The starting design is a 118-residue nanobody set against a largely helical surface of the NinB protein from Delftia. Every structure and outcome here is a computer prediction, based on how a model rates the interface, and none has been measured.

Target sequence: MAEIALHARWDGPEQARANFLQRVAPWCMQQWEAGRRLEVFVRLHEDAKTDRQRVFYHDFVLAEIARQAVILGHRHSKNAWKEHFRTEYLGSRTVTHEDPISGKTTVVQERISTESLGVREYGDLIDRVMAHAIDDLKVEFPATFEEWEREQTHPDTGEVIGGVCA

Starting nanobody: EVQLVESGGGLVQPGGSLRLSCAASGFRFSLYAMSWVRQAPGKGLEWIGRINPIGETEYNPSLKSLVTISRDNSKNTLYLQMNSLRAEDTATYYCARVWGGFGYIDYWGQGTTVTVSS

The two are predicted to dock like this:
Amino acid sequence: MAEIALHARWDGPEQARANFLQRVAPWCMQQWEAGRRLEVFVRLHEDAKTDRQRVFYHDFVLAEIARQAVILGHRHSKNAWKEHFRTEYLGSRTVTHEDPISGKTTVVQERISTESLGVREYGDLIDRVMAHAIDDLKVEFPATFEEWEREQTHPDTGEVIGGVCA
Amino acid sequence: EVQLVESGGGLVQPGGSLRLSCAASGFRFSLYAMSWVRQAPGKGLEWIGRINPIGETEYNPSLKSLVTISRDNSKNTLYLQMNSLRAEDTATYYCARVWGGFGYIDYWGQGTTVTVSS
């Protein structure tokens, strides 16, 4: 069963106050009345940017590529495109592990996950993938990251539209 | 227009070494995986290996000790280094553009012929 969470962005004290009073507090009261316990995490908006980049990449960029791109008469799923770009643009790294009991060292190849990317690295990946898709796959993207990101929050309240993290 | 032009083929003695080049144009070379494939006279195509945009390689296991694939993205050039050449390495060698995660080859070069003969 998927966990339901409220997600909101606070851009300043007046917007944050309005959002808290109109959305967050009533939602919390409903959960407490239902006997649920809550946790809250507040973080700087810039520190959450990789989460927004990840959603943009997976739910918009890869989705549009999967919908539009045809290679030699074939279409591929969003997940197939995800693994294609991960393998081709990120690859793997060599990691050395030492067993703390035996002292033995092993050397393994670990695939680099998009989940391990920082803001700059994720931005570079998205840029490479989108440029490639536009130029070579003739994919049309109706929004940039910045336009898409703006549309993911209510302009007046900062509430994240569709606010359930699944 | 996508173009792939191989060069560096010719006659070489057994035990010798040879480096083939593939000049790429008409596309963003640095964003594509590339492969080398060969065809010996009277035989089918044999995959040699591939190199992804970031330089990671994968080789045909039967050829792995004899070949090295490299790329120079600043020069839009793919390379194949072959060592300890044998008569059975006589073939036409092709450069190919690859959609790596799917294994599709969508463009081929014209090929360059390598003859290993004493």
């Amino acid at each position: 069963m998927a966990e339901i969470a409220l997600h909101a962005r606070w851009d300043g004290p007046e917007q944050a106050r309005a959002n808290f009073l109109q959305r967050v507090a009533p939602w919390c009261m409903q959960q407490w009345e239902a006997g649920r316990r809550l946790e809250v995490f507040v973080r700087l908006h810039e520190d959450a940017k990789t989460d927004r980049q990840r959603v943009f990449y997976h739910d918009f960029v890869l989705a549009e590529i999967a919908r539009q791109a045809v290679i030699l008469g074939h279409r591929h799923s969003k997940n197939a495109w995800k693994e294609h770009f991960r393998t081709e643009y990120l690859g793997s790294r060599t990691v050395t592990h030492e067993d703390p009991i035996s002292g033995k060292t092993t050397v393994v190849q670990e695939r680099i996950s998009t989940e391990s990317l920082g803001v700059r690295e994720y931005g570079d990946l998205i840029d490479r993938v989108m440029a490639h898709a536009i130029d070579d796959l003739k994919v049309e993207f109706p929004a940039t990251f910045e336009e898409w990101e703006r549309e993911q929050t209510h302009p007046d309240t900062g509430e994240v539209i569709g606010g359930v993290c699944a | 227009e996508v173009q792939l032009v191989e060069s560096g083929g010719g006659l070489v003695q057994p035990g010798g070494s040879l480096r083939l080049s593939c000049a790429a144009s008409g596309f963003r070379f640095s964003l594509y995986a590339m492969s080398w494939v060969r065809q010996a006279p009277g035989k089918g195509l044999e995959w040699i290996g591939r190199i992804n945009p970031i330089g990671e390689t994968e080789y045909n296991p039967s050829l792995k000790s004899l070949v090295t694939i490299s790329r120079d993205n600043s020069k839009n050039t793919l390379y194949l280094q072959m060592n300890s050449l044998r008569a059975e390495d006589t073939a036409t060698y092709y450069c190919a553009r690859v959609w790596g995660g799917f294994g599709y080859i969508d463009y081929w070069g014209q090929g360059t012929t390598v003859t290993v003969s004493s």

Residues are numbered sequentially along each chain, not by an antibody scheme. In CDR1, R28 forms a salt bridge with target D135, while L31 and Y32 lie against target H132. In CDR2, R50 pairs with target E88, P53 and I54 rest on target Y89, and E56 reaches target G91 and S92. CDR3 lays the rings of W99, F102 and Y104 across a patch that includes target I71, H76 and W81. Each mutant is compared with the working design, the best sequence up to that point.

The first mutation, Y32N, replaces a CDR1 tyrosine that leans on target H132 and hydrogen-bonds to D136. Predicted affinity decreases. The model cannot place this mutant reliably, so we can only infer that, in this sequence background, the short amide fails to make up for the ring.

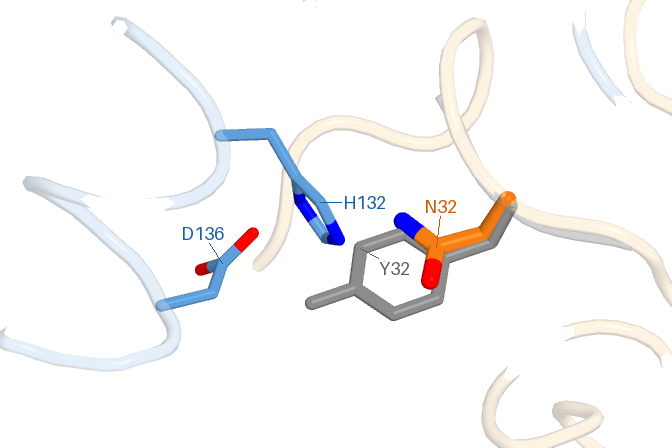
Y32N overlaid on the earlier pose near H132 and D136, with the old side chain gray, the new one orange and target residues blue. In every panel, a dashed line is a polar contact in that particular model; the text follows the consensus of the predictions, so the two can differ.

F102H alters a CDR3 ring that sits among target I71, H76, A80, W81 and H84. The mutant scores below the working design, and its placement is uncertain. Histidine is smaller and more polar than phenylalanine, and probably pays more to shed water in this partly hydrophobic site.

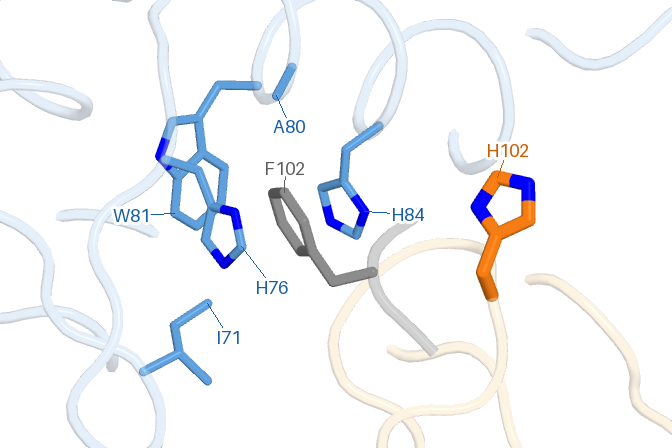
F102H overlaid on the earlier pose among target I71, H76, A80, W81 and H84.

W99S removes the indole that spans target I71, W81, H132 and L137. The calculation disfavors it and yields no dependable structure. Tryptophan links target residues far apart in sequence, a distance that serine is unlikely to cover.

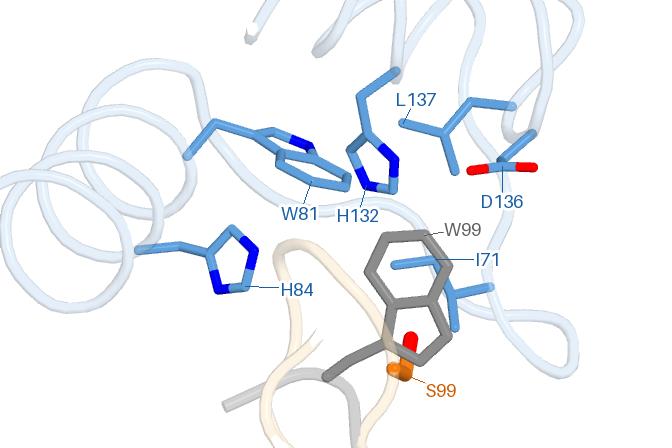
W99S on the earlier pose, with target residues including I71, W81, H132 and L137.

In CDR1, A33 only grazes target E88, and A33F puts a large ring there. The modelled interface deteriorates. No clear binding mode emerges, but a bulky nonpolar group may crowd the target's glutamate.

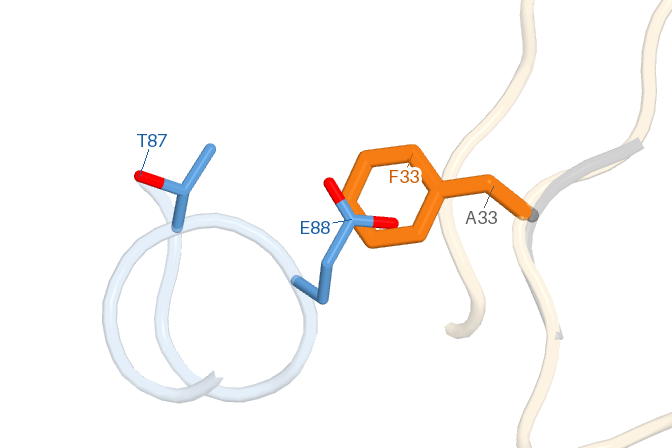
A33F superimposed on the earlier pose beside target T87 and E88.

W99Q offers glutamine in place of the tryptophan lying on target I71, W81, H132 and L137. Predicted affinity falls, and the new contacts cannot be assigned. Since both a short and a long polar residue lose ground, this site appears to need a broad hydrophobic face.

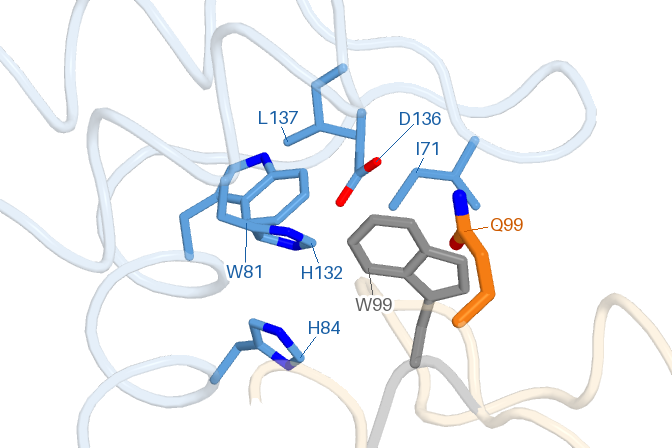
W99Q on the earlier pose, with target residues including I71, W81, H132 and L137.

G101H adds a side chain to a CDR3 glycine whose backbone hydrogen-bonds to target H84. This mutant scores below the working design, without a trustworthy geometry. Glycine permits close approach and unusual backbone angles, and the bond may depend on either.

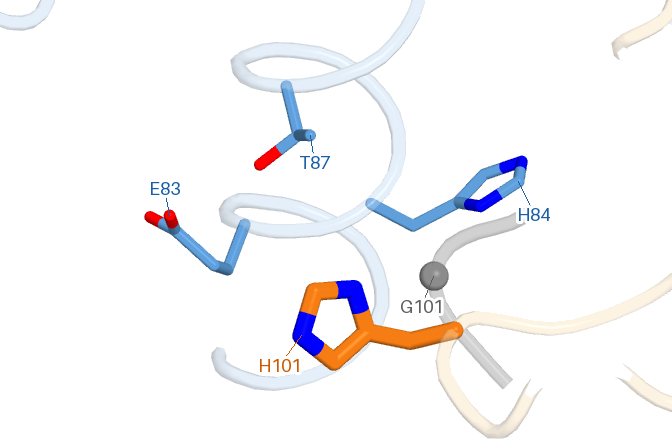
G101H overlaid on the earlier pose near target E83, H84 and T87.

I105L moves a branch point in a CDR3 residue that has only marginal contact with target L72. The mutation is disfavored by the calculation. The complex is poorly defined, and the contacts do not explain the result.

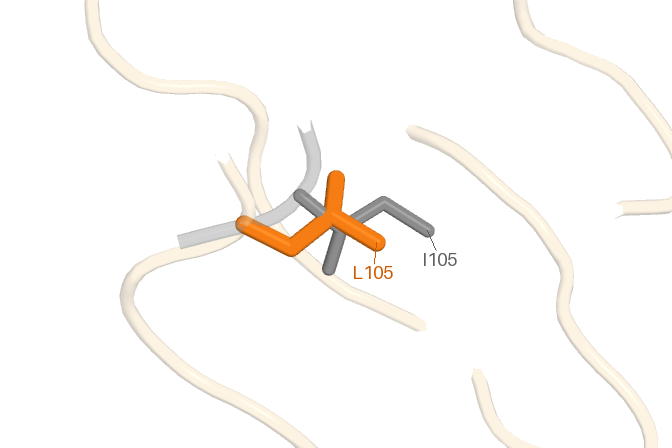
I105L, with no target residue near enough to be drawn.

G100S introduces a small polar side chain where CDR3 brushes target H84 and E88. Predicted affinity decreases, and the model settles on no firm arrangement. With so little direct contact, the glycine may matter mainly for the shape of the loop.

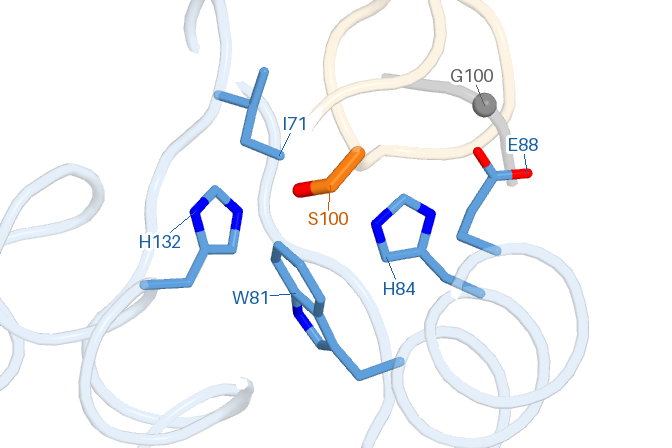
G100S on the earlier pose, with target I71, W81, H84, E88 and H132.

G100Y places an aromatic ring at the same glycine, on the fringe of target H84 and E88. The modelled interface deteriorates, again with no reliable placement. Small and large replacements both do worse, which suggests a need for glycine's backbone freedom or its lack of bulk.

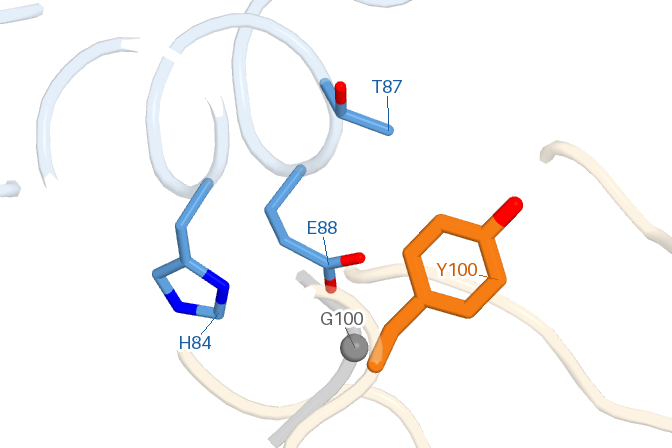
G100Y with target H84, T87 and E88.

Y104F removes the hydroxyl from a CDR3 tyrosine that covers target I71, L72 and H76 and hydrogen-bonds to H76. It scores below the working design. Its contacts are uncertain, but because the ring is retained, loss of the hydrogen bond is the simplest reading.

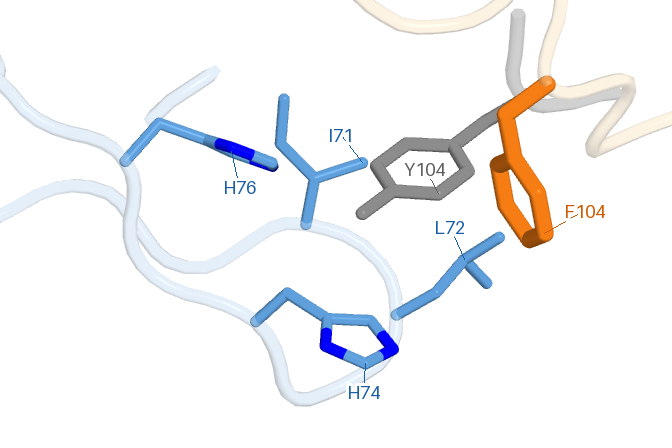
Y104F superimposed on the earlier pose near target I71, L72, H74 and H76.

A33G takes the methyl group off the CDR1 alanine that lightly touches target E88. Predicted affinity increases greatly, and A33G joins the working design. Glycine itself still makes little contact with E88. Elsewhere, binder W99 gains packing against target H84, while binder R50 loses its salt bridge to target E88. The benefit is probably indirect: removing a nonpolar group beside the glutamate may let the neighboring loops settle differently.

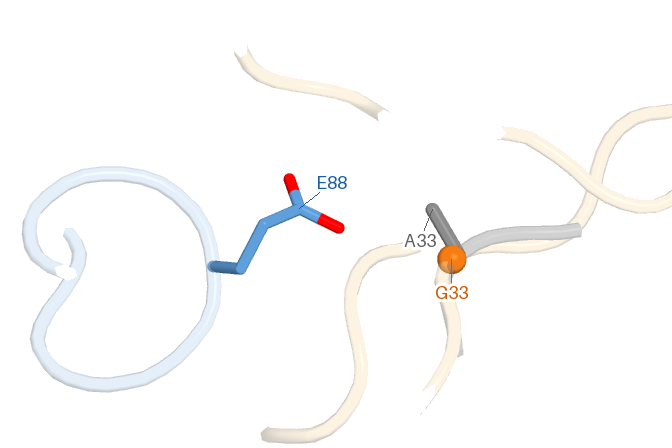
A33G beside target E88.

In CDR2, P53R replaces a proline that rests against target E88 and Y89. The mutant scores far below the working design and cannot be positioned with confidence. Although arginine could in principle pair with the glutamate, it gives up proline's compact, rigid ring and may bring positive charge too near target R128.

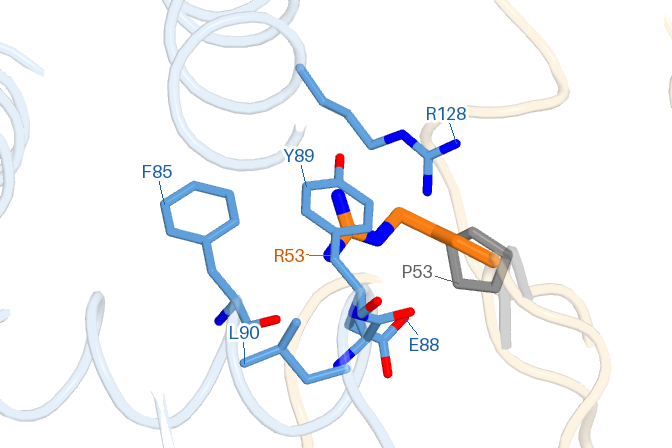
P53R overlaid on the earlier pose among target F85, E88, Y89, L90 and R128.

Y32N is now made alongside G33, again replacing the tyrosine that contacts target H132 and bonds to D136. The modelled interface improves markedly, and the working design now carries both A33G and Y32N. Asparagine keeps the hydrogen bond to D136 and gives up the packing on H132. Binder R28 gains packing and a backbone hydrogen bond with target D136, and binder L31 now packs against target Y89. Plausibly, the adjacent glycine lets CDR1 fit more closely once the ring is gone. The same mutation was disfavored next to A33, so its predicted effect depends on its neighbor.

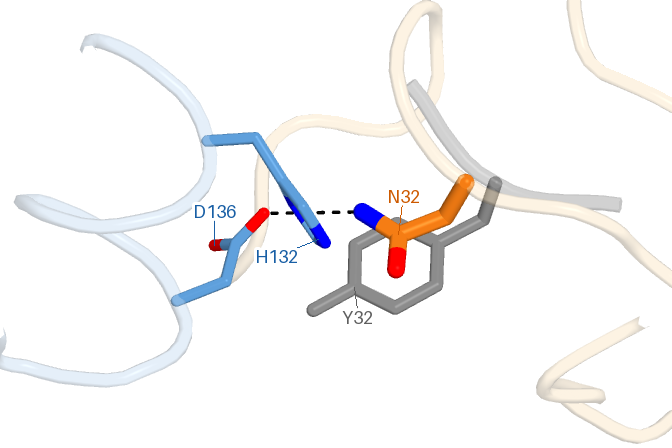
Y32N with target H132 and D136.

I54F enlarges a CDR2 side chain that now lies on target Y89 and L90. Predicted affinity decreases. The phenylalanine contacts L90 and G91 but leaves Y89, and binder E56 gains a salt bridge to target R111. That new ion pair apparently does not compensate for isoleucine's fit against the tyrosine.

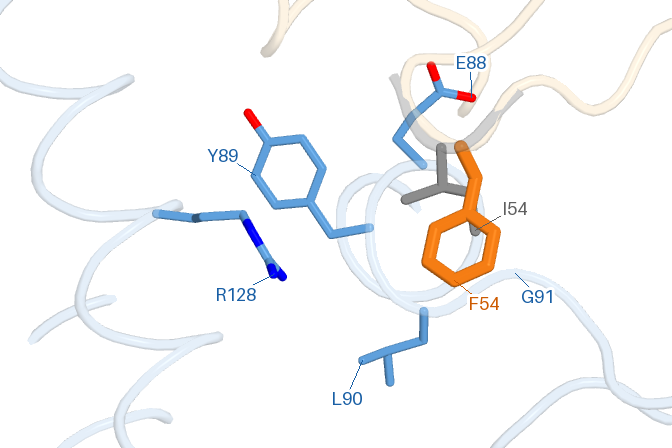
I54F with target E88, Y89, L90, G91 and R128.

E56L puts a hydrocarbon side chain in place of a CDR2 glutamate that touches target G91 and hydrogen-bonds to the backbone of S92. The calculation strongly disfavors it. Leucine still meets G91, but the bond is gone and the nanobody shifts. Binder R28 loses its contacts with target D136, and binder W99 parts from target W81. A polar residue at this edge may help orient the whole interface.

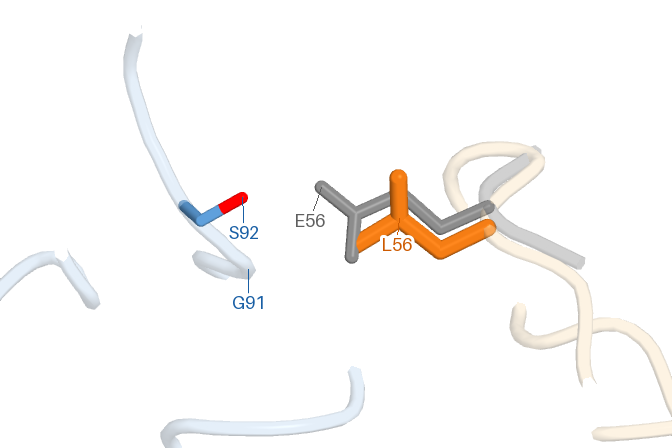
E56L beside target G91 and S92.

D106G strips the side chain from a CDR3 aspartate that sits against target L72. The modelled interface deteriorates. Glycine hardly reaches L72, and binder W99 loses its packing with target W81, so the aspartate may support the loop as well as making its own contact.

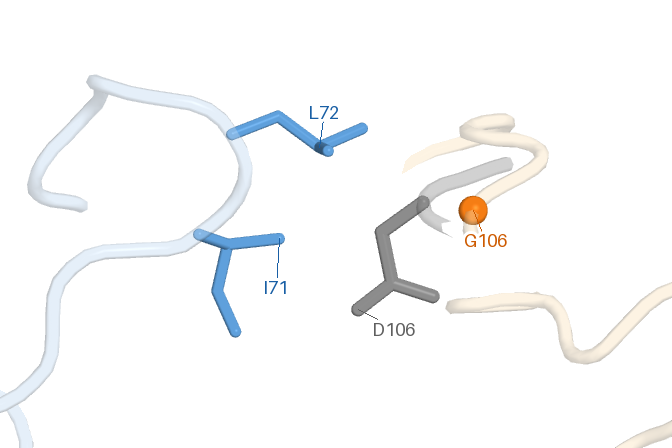
D106G near target I71 and L72.

E56N substitutes a shorter, neutral amide for the glutamate at target G91 and the S92 backbone. Predicted affinity is essentially unchanged, and the working design keeps E56. Asparagine only skims both residues, so neither the charge nor the hydrogen bond seems essential. Taken with E56L, this points to polarity as the useful property.

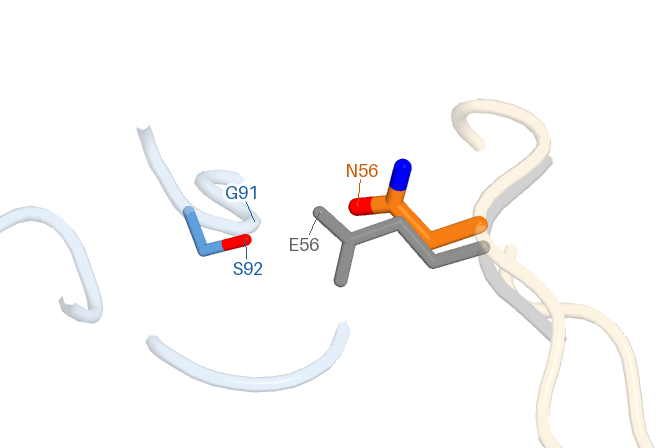
E56N beside target G91 and S92.

G33S adds a small hydroxyl-bearing side chain to the glycine in light contact with target E88. It scores about level with the working design, and G33 stays. Serine hydrogen-bonds to E88 through both backbone and side chain, while binder N52 loses its packing on that residue. These changes may cancel. Serine is no smaller than alanine, so size alone cannot explain the preference here, and polarity probably helps.

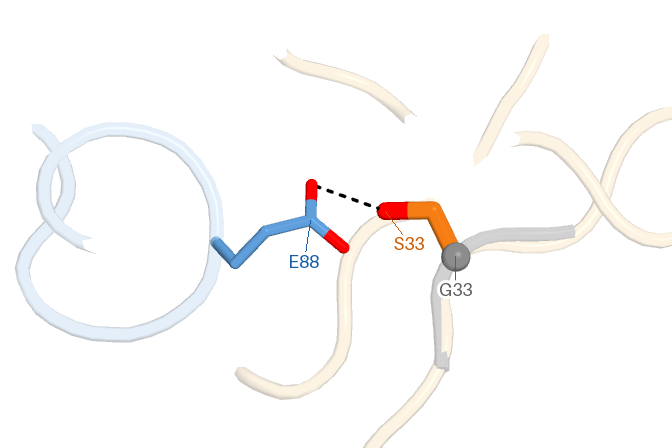
G33S beside target E88.

The best design overall carries Y32N and A33G. It scores far above the starting nanobody, and its interface is predicted with moderate confidence.

Final nanobody: EVQLVESGGGLVQPGGSLRLSCAASGFRFSLNGMSWVRQAPGKGLEWIGRINPIGETEYNPSLKSLVTISRDNSKNTLYLQMNSLRAEDTATYYCARVWGGFGYIDYWGQGTTVTVSS

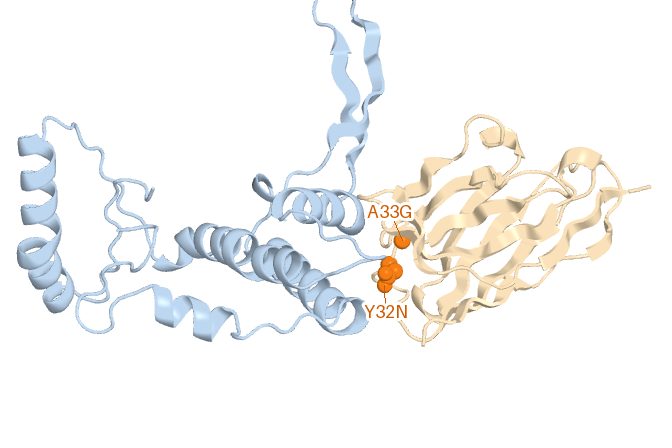
The whole final complex, with the target pale blue, the binder pale orange and the changed residues N32 and G33 as orange spheres.

For this target, the predictions favor an aromatic core in CDR3: tryptophan at 99 across target I71, W81, H84, H132 and L137, phenylalanine at 102 against target H76, A80, W81 and H84, and tyrosine at 104 with a hydrogen bond to target H76. Around these rings, they favor keeping binder G100, G101, I105 and D106.

In CDR1, the calculation favors R28 against the target's acidic D135 and D136, with L31 packed between target Y89 and H132. Position 33 does best as glycine or serine, and asparagine at 32 is preferred to tyrosine when it has glycine, rather than alanine, beside it. In CDR2, the preference is for compact P53 and I54 on target Y89 and a polar residue at 56. The changes to avoid, by these predictions, are smaller polar replacements for the rings at 99 and 102, loss of the hydroxyl at 104, side chains at 100 or 101, an aromatic ring at 33 or 54, and above all arginine at 53 or leucine at 56.